Nanobody mutations at a helical surface of TerB

The nanobody covers a mostly helical surface, with an adjoining loop, on the tellurite resistance protein TerB from Flavobacteriales. This surface mixes hydrophobic, polar and charged side chains.

Target sequence: MEKTITNWSKKELQAYLFIYCMNADYDETKNEIEFVKSKIDDETFNRMHTEFEKDNDYISIQKIQSSLDKLGYTHKEIEQLFTEIKDLFLSDNKFDILERNLMMGLKKLLL

Starting binder: EVQLVESGGGVVQPGGSLRLSCAASGFTFSEYIMYWYRQAAGIERELIASIWSDGVANYVDSVKGRFTISRDNSENTMYLQMNSLRAEDTGLYYCAAALFFGLRRRDRSWLYWGQGTLVTVSS

Folding the sequences together gives this model.
Amino acid sequence: MEKTITNWSKKELQAYLFIYCMNADYDETKNEIEFVKSKIDDETFNRMHTEFEKDNDYISIQKIQSSLDKLGYTHKEIEQLFTEIKDLFLSDNKFDILERNLMMGLKKLLL
Amino acid sequence: EVQLVESGGGVVQPGGSLRLSCAASGFTFSEYIMYWYRQAAGIERELIASIWSDGVANYVDSVKGRFTISRDNSENTMYLQMNSLRAEDTGLYYCAAALFFGLRRRDRSWLYWGQGTLVTVSS
């Protein structure tokens, strides 16, 4: 199994992670995109969205795990990321099983 | 060769119960996330429950409190206990398995899938 290595900044990781999460139910909504763009500049968002579109789920998870480790995120910082992900999911008034399962899975893989 | 074989489907009356099993082989079962999906006629396959390797589970709201997913890692088998069955629970029930993925696109080409077991709830 080949290990995927990233050199992302914290902002690039945040952008990638939010893009990954908003695709949990197949569609990026306008509200979700606006939520992320309120936190991330357009250049970073577009670049990370382009990278995300080339990645499959396995590669995406590996990149996120590697980046969190390399950037030295603490458990507390990772918990804050999950709070922001939940806010993203609630931005369009949906928090369905796909989003809940994704959060559950990300918590197990990253914490 | 990976195999997932569902069993336990059948015909029941509303309010009844069924217990589905998914026997797995060909991979290290204890490392995988296990899933139950169901498909009603004319509808896309939908995830209804998941169970992680440590037994932590998640459910769609429509089955919470009625269905219980479980797994026995020593027997490489996952279960779905379905109680208080309703007509809308009718469908083909599939087990599925994945390590990290299969959550963000409908085309889950990296999931291993079973063949399905039919559940019919009719009066």

Numbering runs sequentially along each chain, without an antibody scheme. Initially, the binder's CDR2 loop and nearby framework lie along target residues I97 to K108, while CDR3 reaches target Y20, Y26, D57 and their neighbours. All structures and outcomes here are computed predictions, not measurements. Every mutation is in the binder.

1. Q: What does R to Y at position 104, in CDR3, do?
A: It is predicted to be tolerated, ranking about level with the starting design, which stays. The arginine rests against target Y20, N23 and F52 and forms a salt bridge with D57. Tyrosine lacks that charge, but the variant cannot be placed reliably, so contacts do not explain the tie.

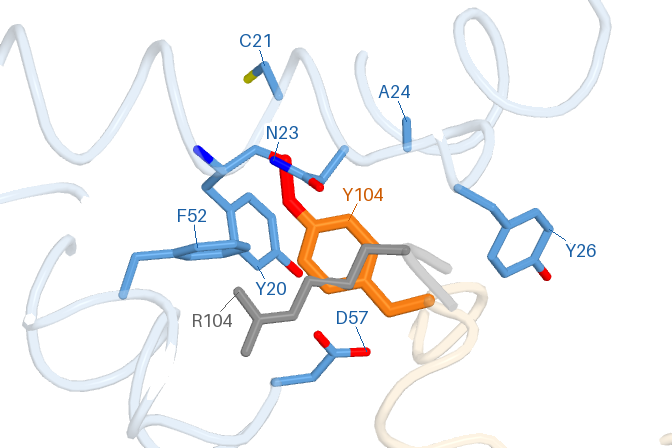
R to Y at position 104 near target Y20, F52 and D57, with the old side chain gray, the new one orange and target residues blue. In every panel, a dashed line is a polar contact in that particular model; the discussion ignores those that don't recur across predictions.

2. Q: How does N to Y at position 58, in CDR2, fare?
A: The variant ranks worse. The asparagine only grazes target I97, R100, N101 and M104. A ring may be too bulky here, although there is no dependable model to show it.

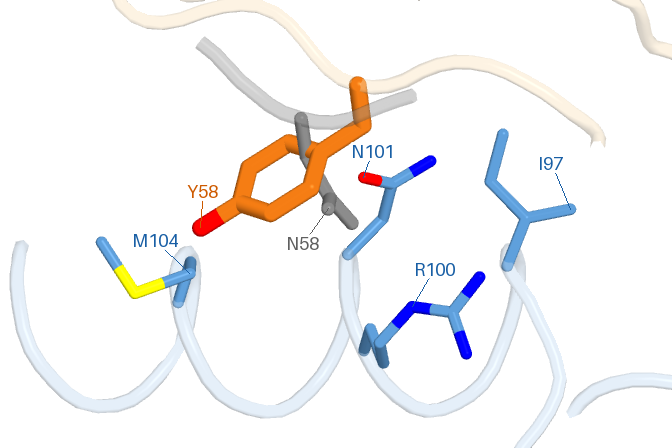
N to Y at position 58, beside target I97, R100, N101 and M104.

3. Q: What about N to F at position 58, with R to P at 105 and W to P at 110 in CDR3?
A: Computed binding goes down. The mutations remove a tryptophan lying against target N56 and Y58 and an arginine brushing Y26, and again put a ring at binder position 58. The pose is uncertain and no single cause stands out.

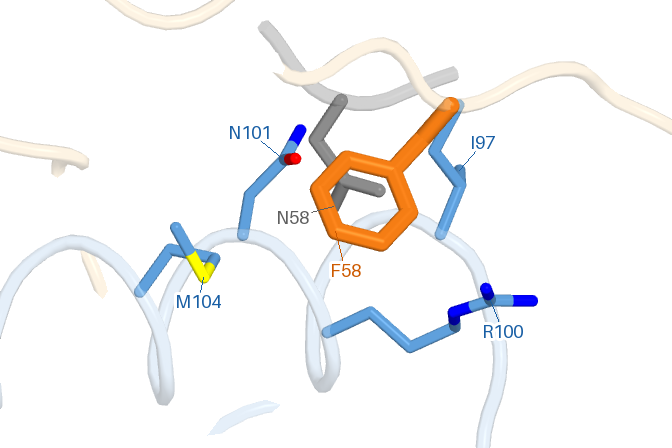
N to F at position 58, near target I97, R100 and M104.

4. Q: What follows from W to M at position 52 in CDR2, with F to Y at 101 and L to H at 103 in CDR3?
A: The combination is predicted to be damaging. The tryptophan covers target M104, G105 and K108, the leucine meets N101, and the phenylalanine skims D57. Hydrophobic packing may suffer, but no reliable pose emerges.

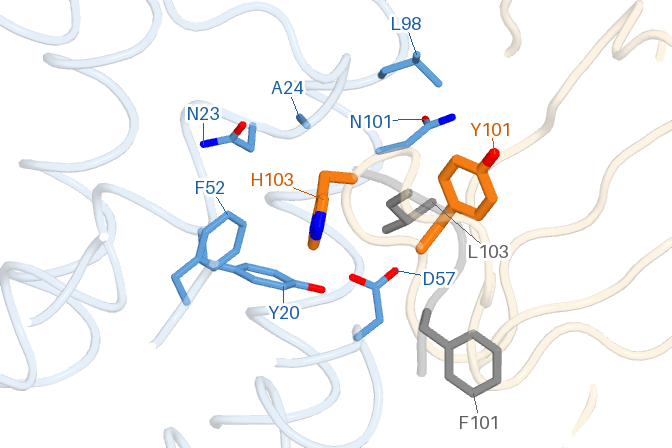
L to H at position 103 and F to Y at 101, near target D57, L98 and N101.

5. Q: What does N to D at position 58 do?
A: The modelled interface improves, making this the best design so far. Aspartate turns glancing contacts into packing against target I97 and R100 and a salt bridge with R100. Adding charge without bulk apparently outweighs the loss of CDR3 contacts with target D57 and Y58.

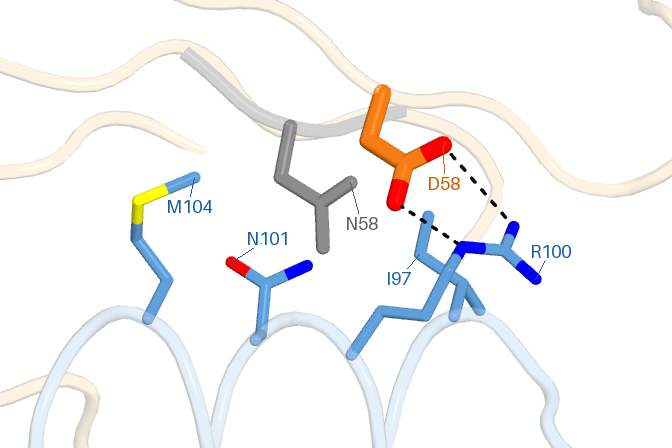
N to D at position 58, beside target I97 and R100.

6. Q: How does V to D at position 56, in CDR2, fare?
A: Computed binding is about unchanged, and the mutation is not kept. Packing against target M104 gives way to a salt bridge with K108, perhaps an even trade.

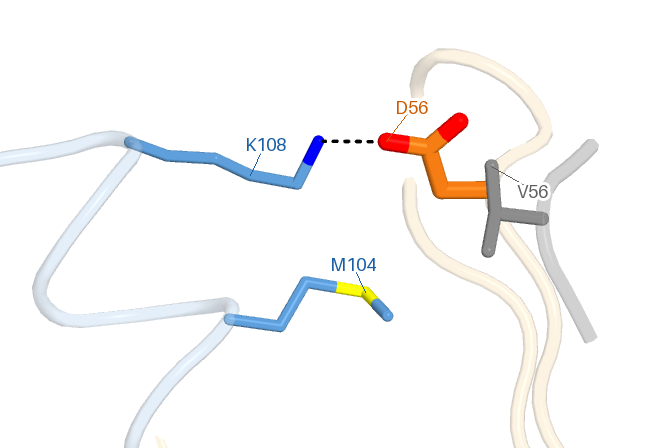
V to D at position 56, with target M104 and K108.

7. Q: What about D to Q at position 54 and D to E at 58 in CDR2, with R to I at 106 in CDR3?
A: The variant ranks worse. Glutamate preserves the bridge to target R100, but glutamine loses the one to K108. Isoleucine still meets target Y26 but lacks the arginine's hydrogen bonds to Y26, F52 and D55. These polar losses are the likelier cause.

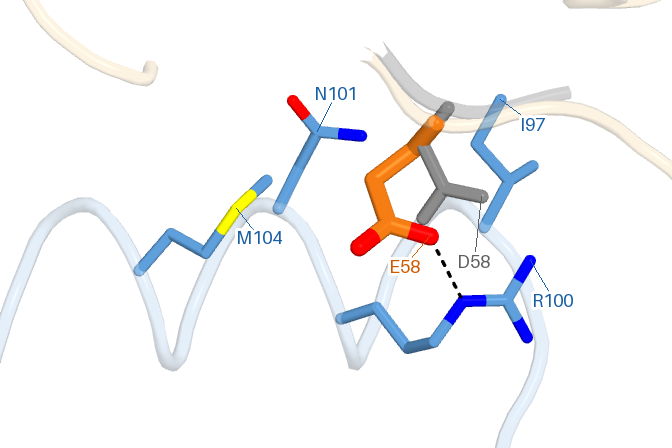
D to E at position 58, near target I97, R100 and M104.

8. Q: What comes of W to F at position 52, with G to K at 102 and R to E at 108 in CDR3?
A: Computed binding goes up sharply, and all three mutations carry forward. Where glycine has no lasting contact, lysine lies against target Y20, Y26 and L102, hydrogen bonds to Y26 and pairs with D57. Phenylalanine keeps the tryptophan's packing without its hydrogen bond to target N101, which gains one from binder Y35. Binder position 108 has no stable partner before or after. The lysine plausibly matters most, but is not tested alone.

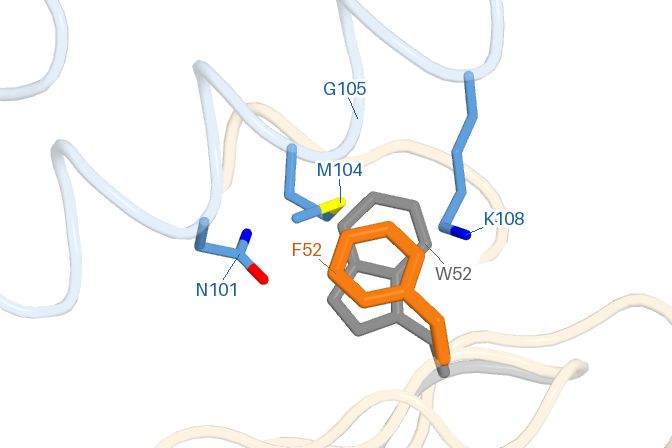
W to F at position 52, with target N101, M104, G105 and K108.

9. Q: How do V to D at position 56, R to V at 104 and R to P at 105 fare together?
A: They are predicted to be advantageous and are kept. Aspartate again bridges to target K108. Valine meets target D25, as the arginine does by this stage, and position 105 still only brushes the target. Binder R106 gains hydrogen bonds to target Y26 and D55, so CDR3 may be better seated.

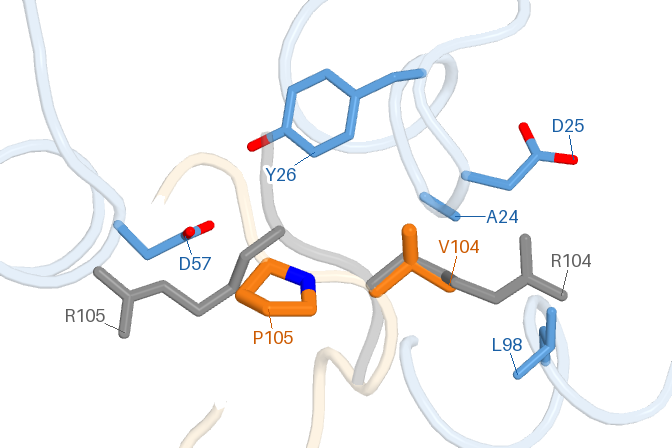
R to V at position 104 and R to P at 105, near target D25, Y26 and D57.

10. Q: What about F to W at position 100, K to Y at 102 and R to A at 106, all in CDR3?
A: The modelled interface deteriorates. The binder shifts, and its residue 100 moves from target D57 and I61 to L109. The lysine's salt bridge to target D57 and the arginine's to E53 both vanish, which probably contributes.

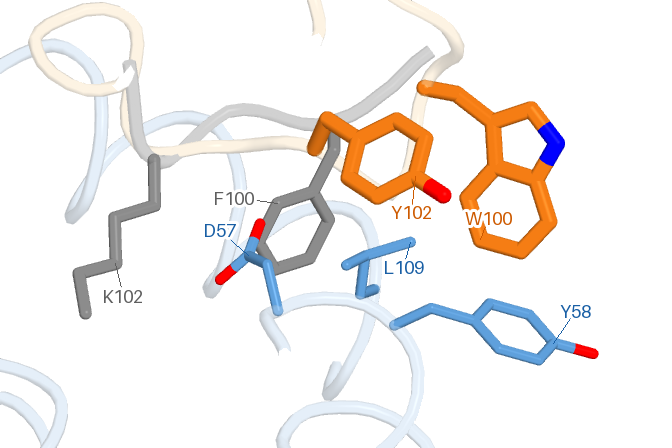
K to Y at position 102 and F to W at 100, near target D57, Y58 and L109, with the old binder overlaid on the new pose.

11. Q: What follows from F to E at position 52, K to Y at 102 and R to N at 106?
A: The variant ranks far worse. Its placement is unreliable, but it plausibly suffers from losing the same two positive charges along with the ring covering target M104 and G105.

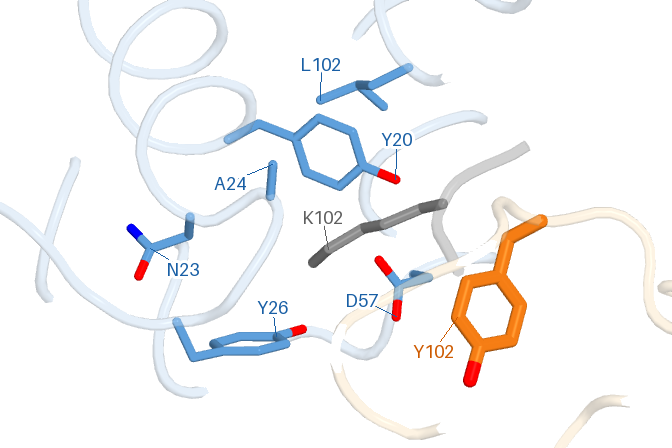
K to Y at position 102, near target Y20, Y26 and D57, with the variant overlaid on the earlier pose.

12. Q: What do Y to N at position 59 in CDR2, F to I at 101 and R to K at 106 do?
A: Computed binding goes down. Position 59 keeps its backbone hydrogen bond to target R100. Isoleucine, however, loses the phenylalanine's packing against target L102, G105, L106 and L109. Lysine merely grazes target Y26 and drops the E53 bridge, suggesting that charge alone cannot replace this arginine.

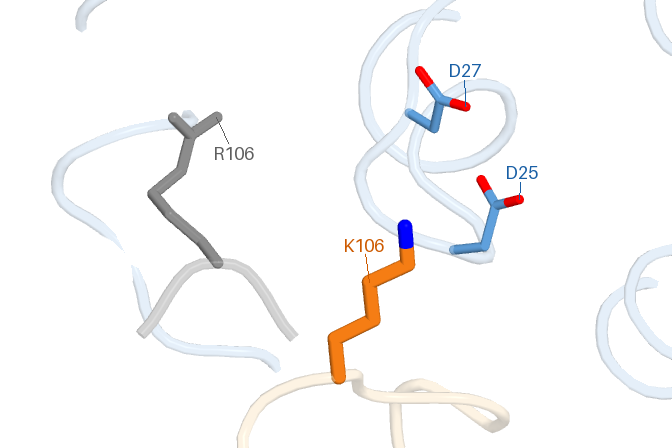
R to K at position 106, near target D25 and D27, with the old binder overlaid on the new pose.

13. Q: How about Y to D at position 59, F to I at 101 and W to R at 110?
A: The set is predicted to be damaging. The backbone bond to target R100 survives, and arginine forms a salt bridge with D57 where tryptophan only packs. But the binder shifts, and residue 101 again leaves the hydrophobic patch, now for target Y58, which may outweigh the new bridge.

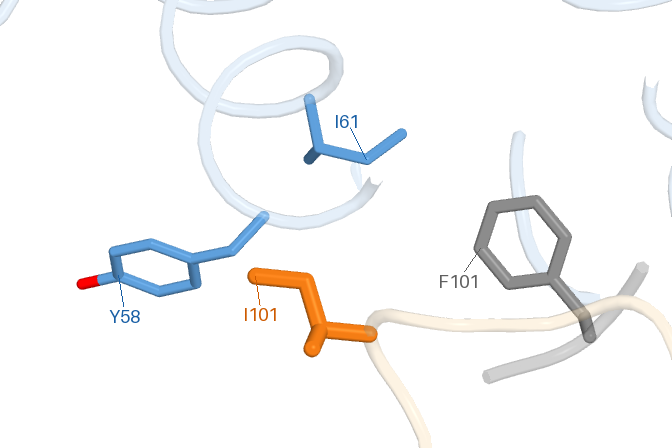
F to I at position 101, near target Y58 and I61, with the old binder overlaid on the new pose.

14. Q: What comes of F to Q at position 52, Y to E at 59 and K to M at 102?
A: The modelled interface deteriorates greatly. In a shifted pose, glutamine hydrogen bonds to target N101 but leaves G105 and K108, and glutamate loses the backbone bond to R100. Methionine touches target D57 but cannot pair with its charge. Any of these losses may contribute.

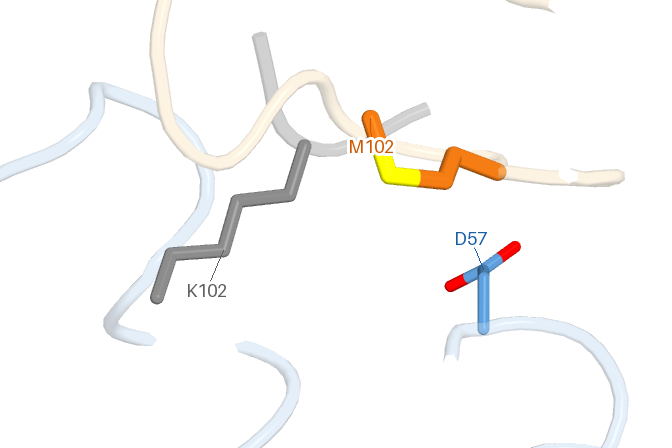
K to M at position 102, beside target D57, with the old binder overlaid on the new pose.

15. Q: What about K to Q at position 102, V to R at 104 and W to K at 110?
A: The variant ranks better and becomes the best design so far. The pose shifts, and positions 102 and 110 largely disengage. Binder R104 now lies against target Y20, A24, Y26 and F52, hydrogen bonds to the N23 backbone and pairs with D57. It appears to take over the role of binder K102.

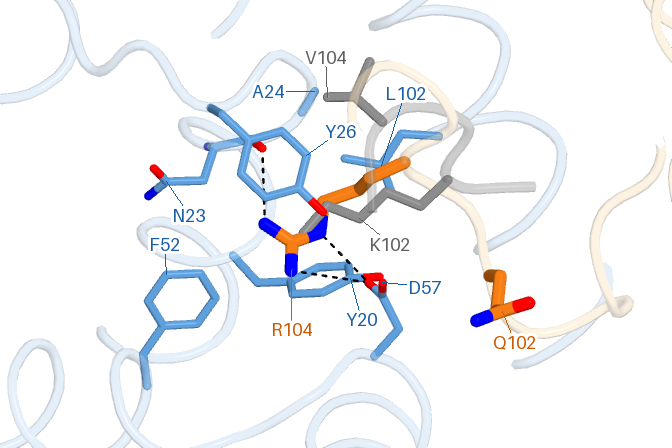
V to R at position 104 and K to Q at 102, near target Y20, Y26, F52 and D57.

16. Q: How do D to I at position 56, Y to D at 59 and R to L at 104 fare?
A: Computed binding goes down. Isoleucine exchanges the bridge to target K108 for contact with M104, while the backbone bond to R100 persists. Leucine still reaches target Y20 and F52 but cannot pair with D57, suggesting that this site favors charge as well as bulk.

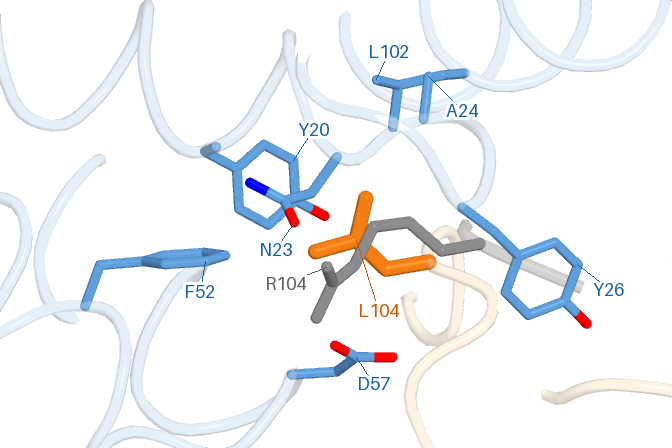
R to L at position 104, near target Y20, N23, F52 and D57.

Variant 15 is the best overall, ranking far better than the start, with a confidently predicted interface. It differs from the starting binder by F52, D56, D58, Q102, P105, E108 and K110.

Final binder: EVQLVESGGGVVQPGGSLRLSCAASGFTFSEYIMYWYRQAAGIERELIASIFSDGDADYVDSVKGRFTISRDNSENTMYLQMNSLRAEDTGLYYCAAALFFQLRPRDESKLYWGQGTLVTVSS

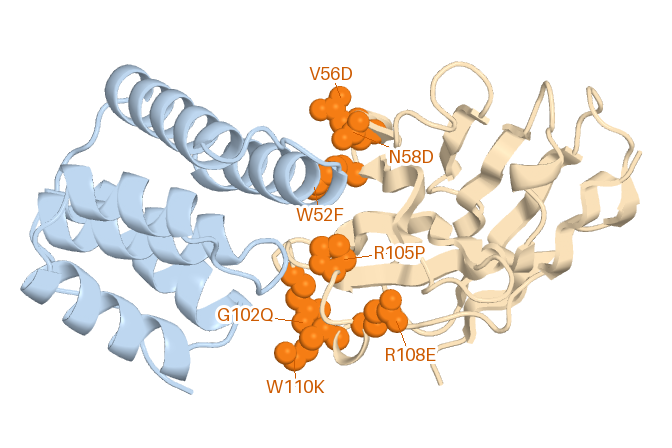
The whole final complex, with the target pale blue, the binder pale orange and side chains that differ from the start as orange spheres.

The predictions favor a long, positive CDR3 side chain that lies against target Y20 and Y26 and pairs with D57. Either lysine at binder position 102 or arginine at 104 can supply it. They also favor hydrophobic cover for target L102, L106 and L109, provided by binder F101 or, in the final pose, L103.

In CDR2, the models prefer an aromatic residue at position 52 over target M104 and G105, flanked by acidic ones. Aspartate at 58, facing target R100, is the only mutation predicted to help when tested alone. Aspartates at 54 and 56 pair with target K108, though the latter is neutral by itself.

The predictions argue against rings at binder position 58, polar replacements at 52, isoleucine at 101, replacing R106, and removing the positive charge beside target D57 without supplying another. Most of these cautions rest on combined mutations, and the tie for tyrosine at 104 remains an unexplained exception.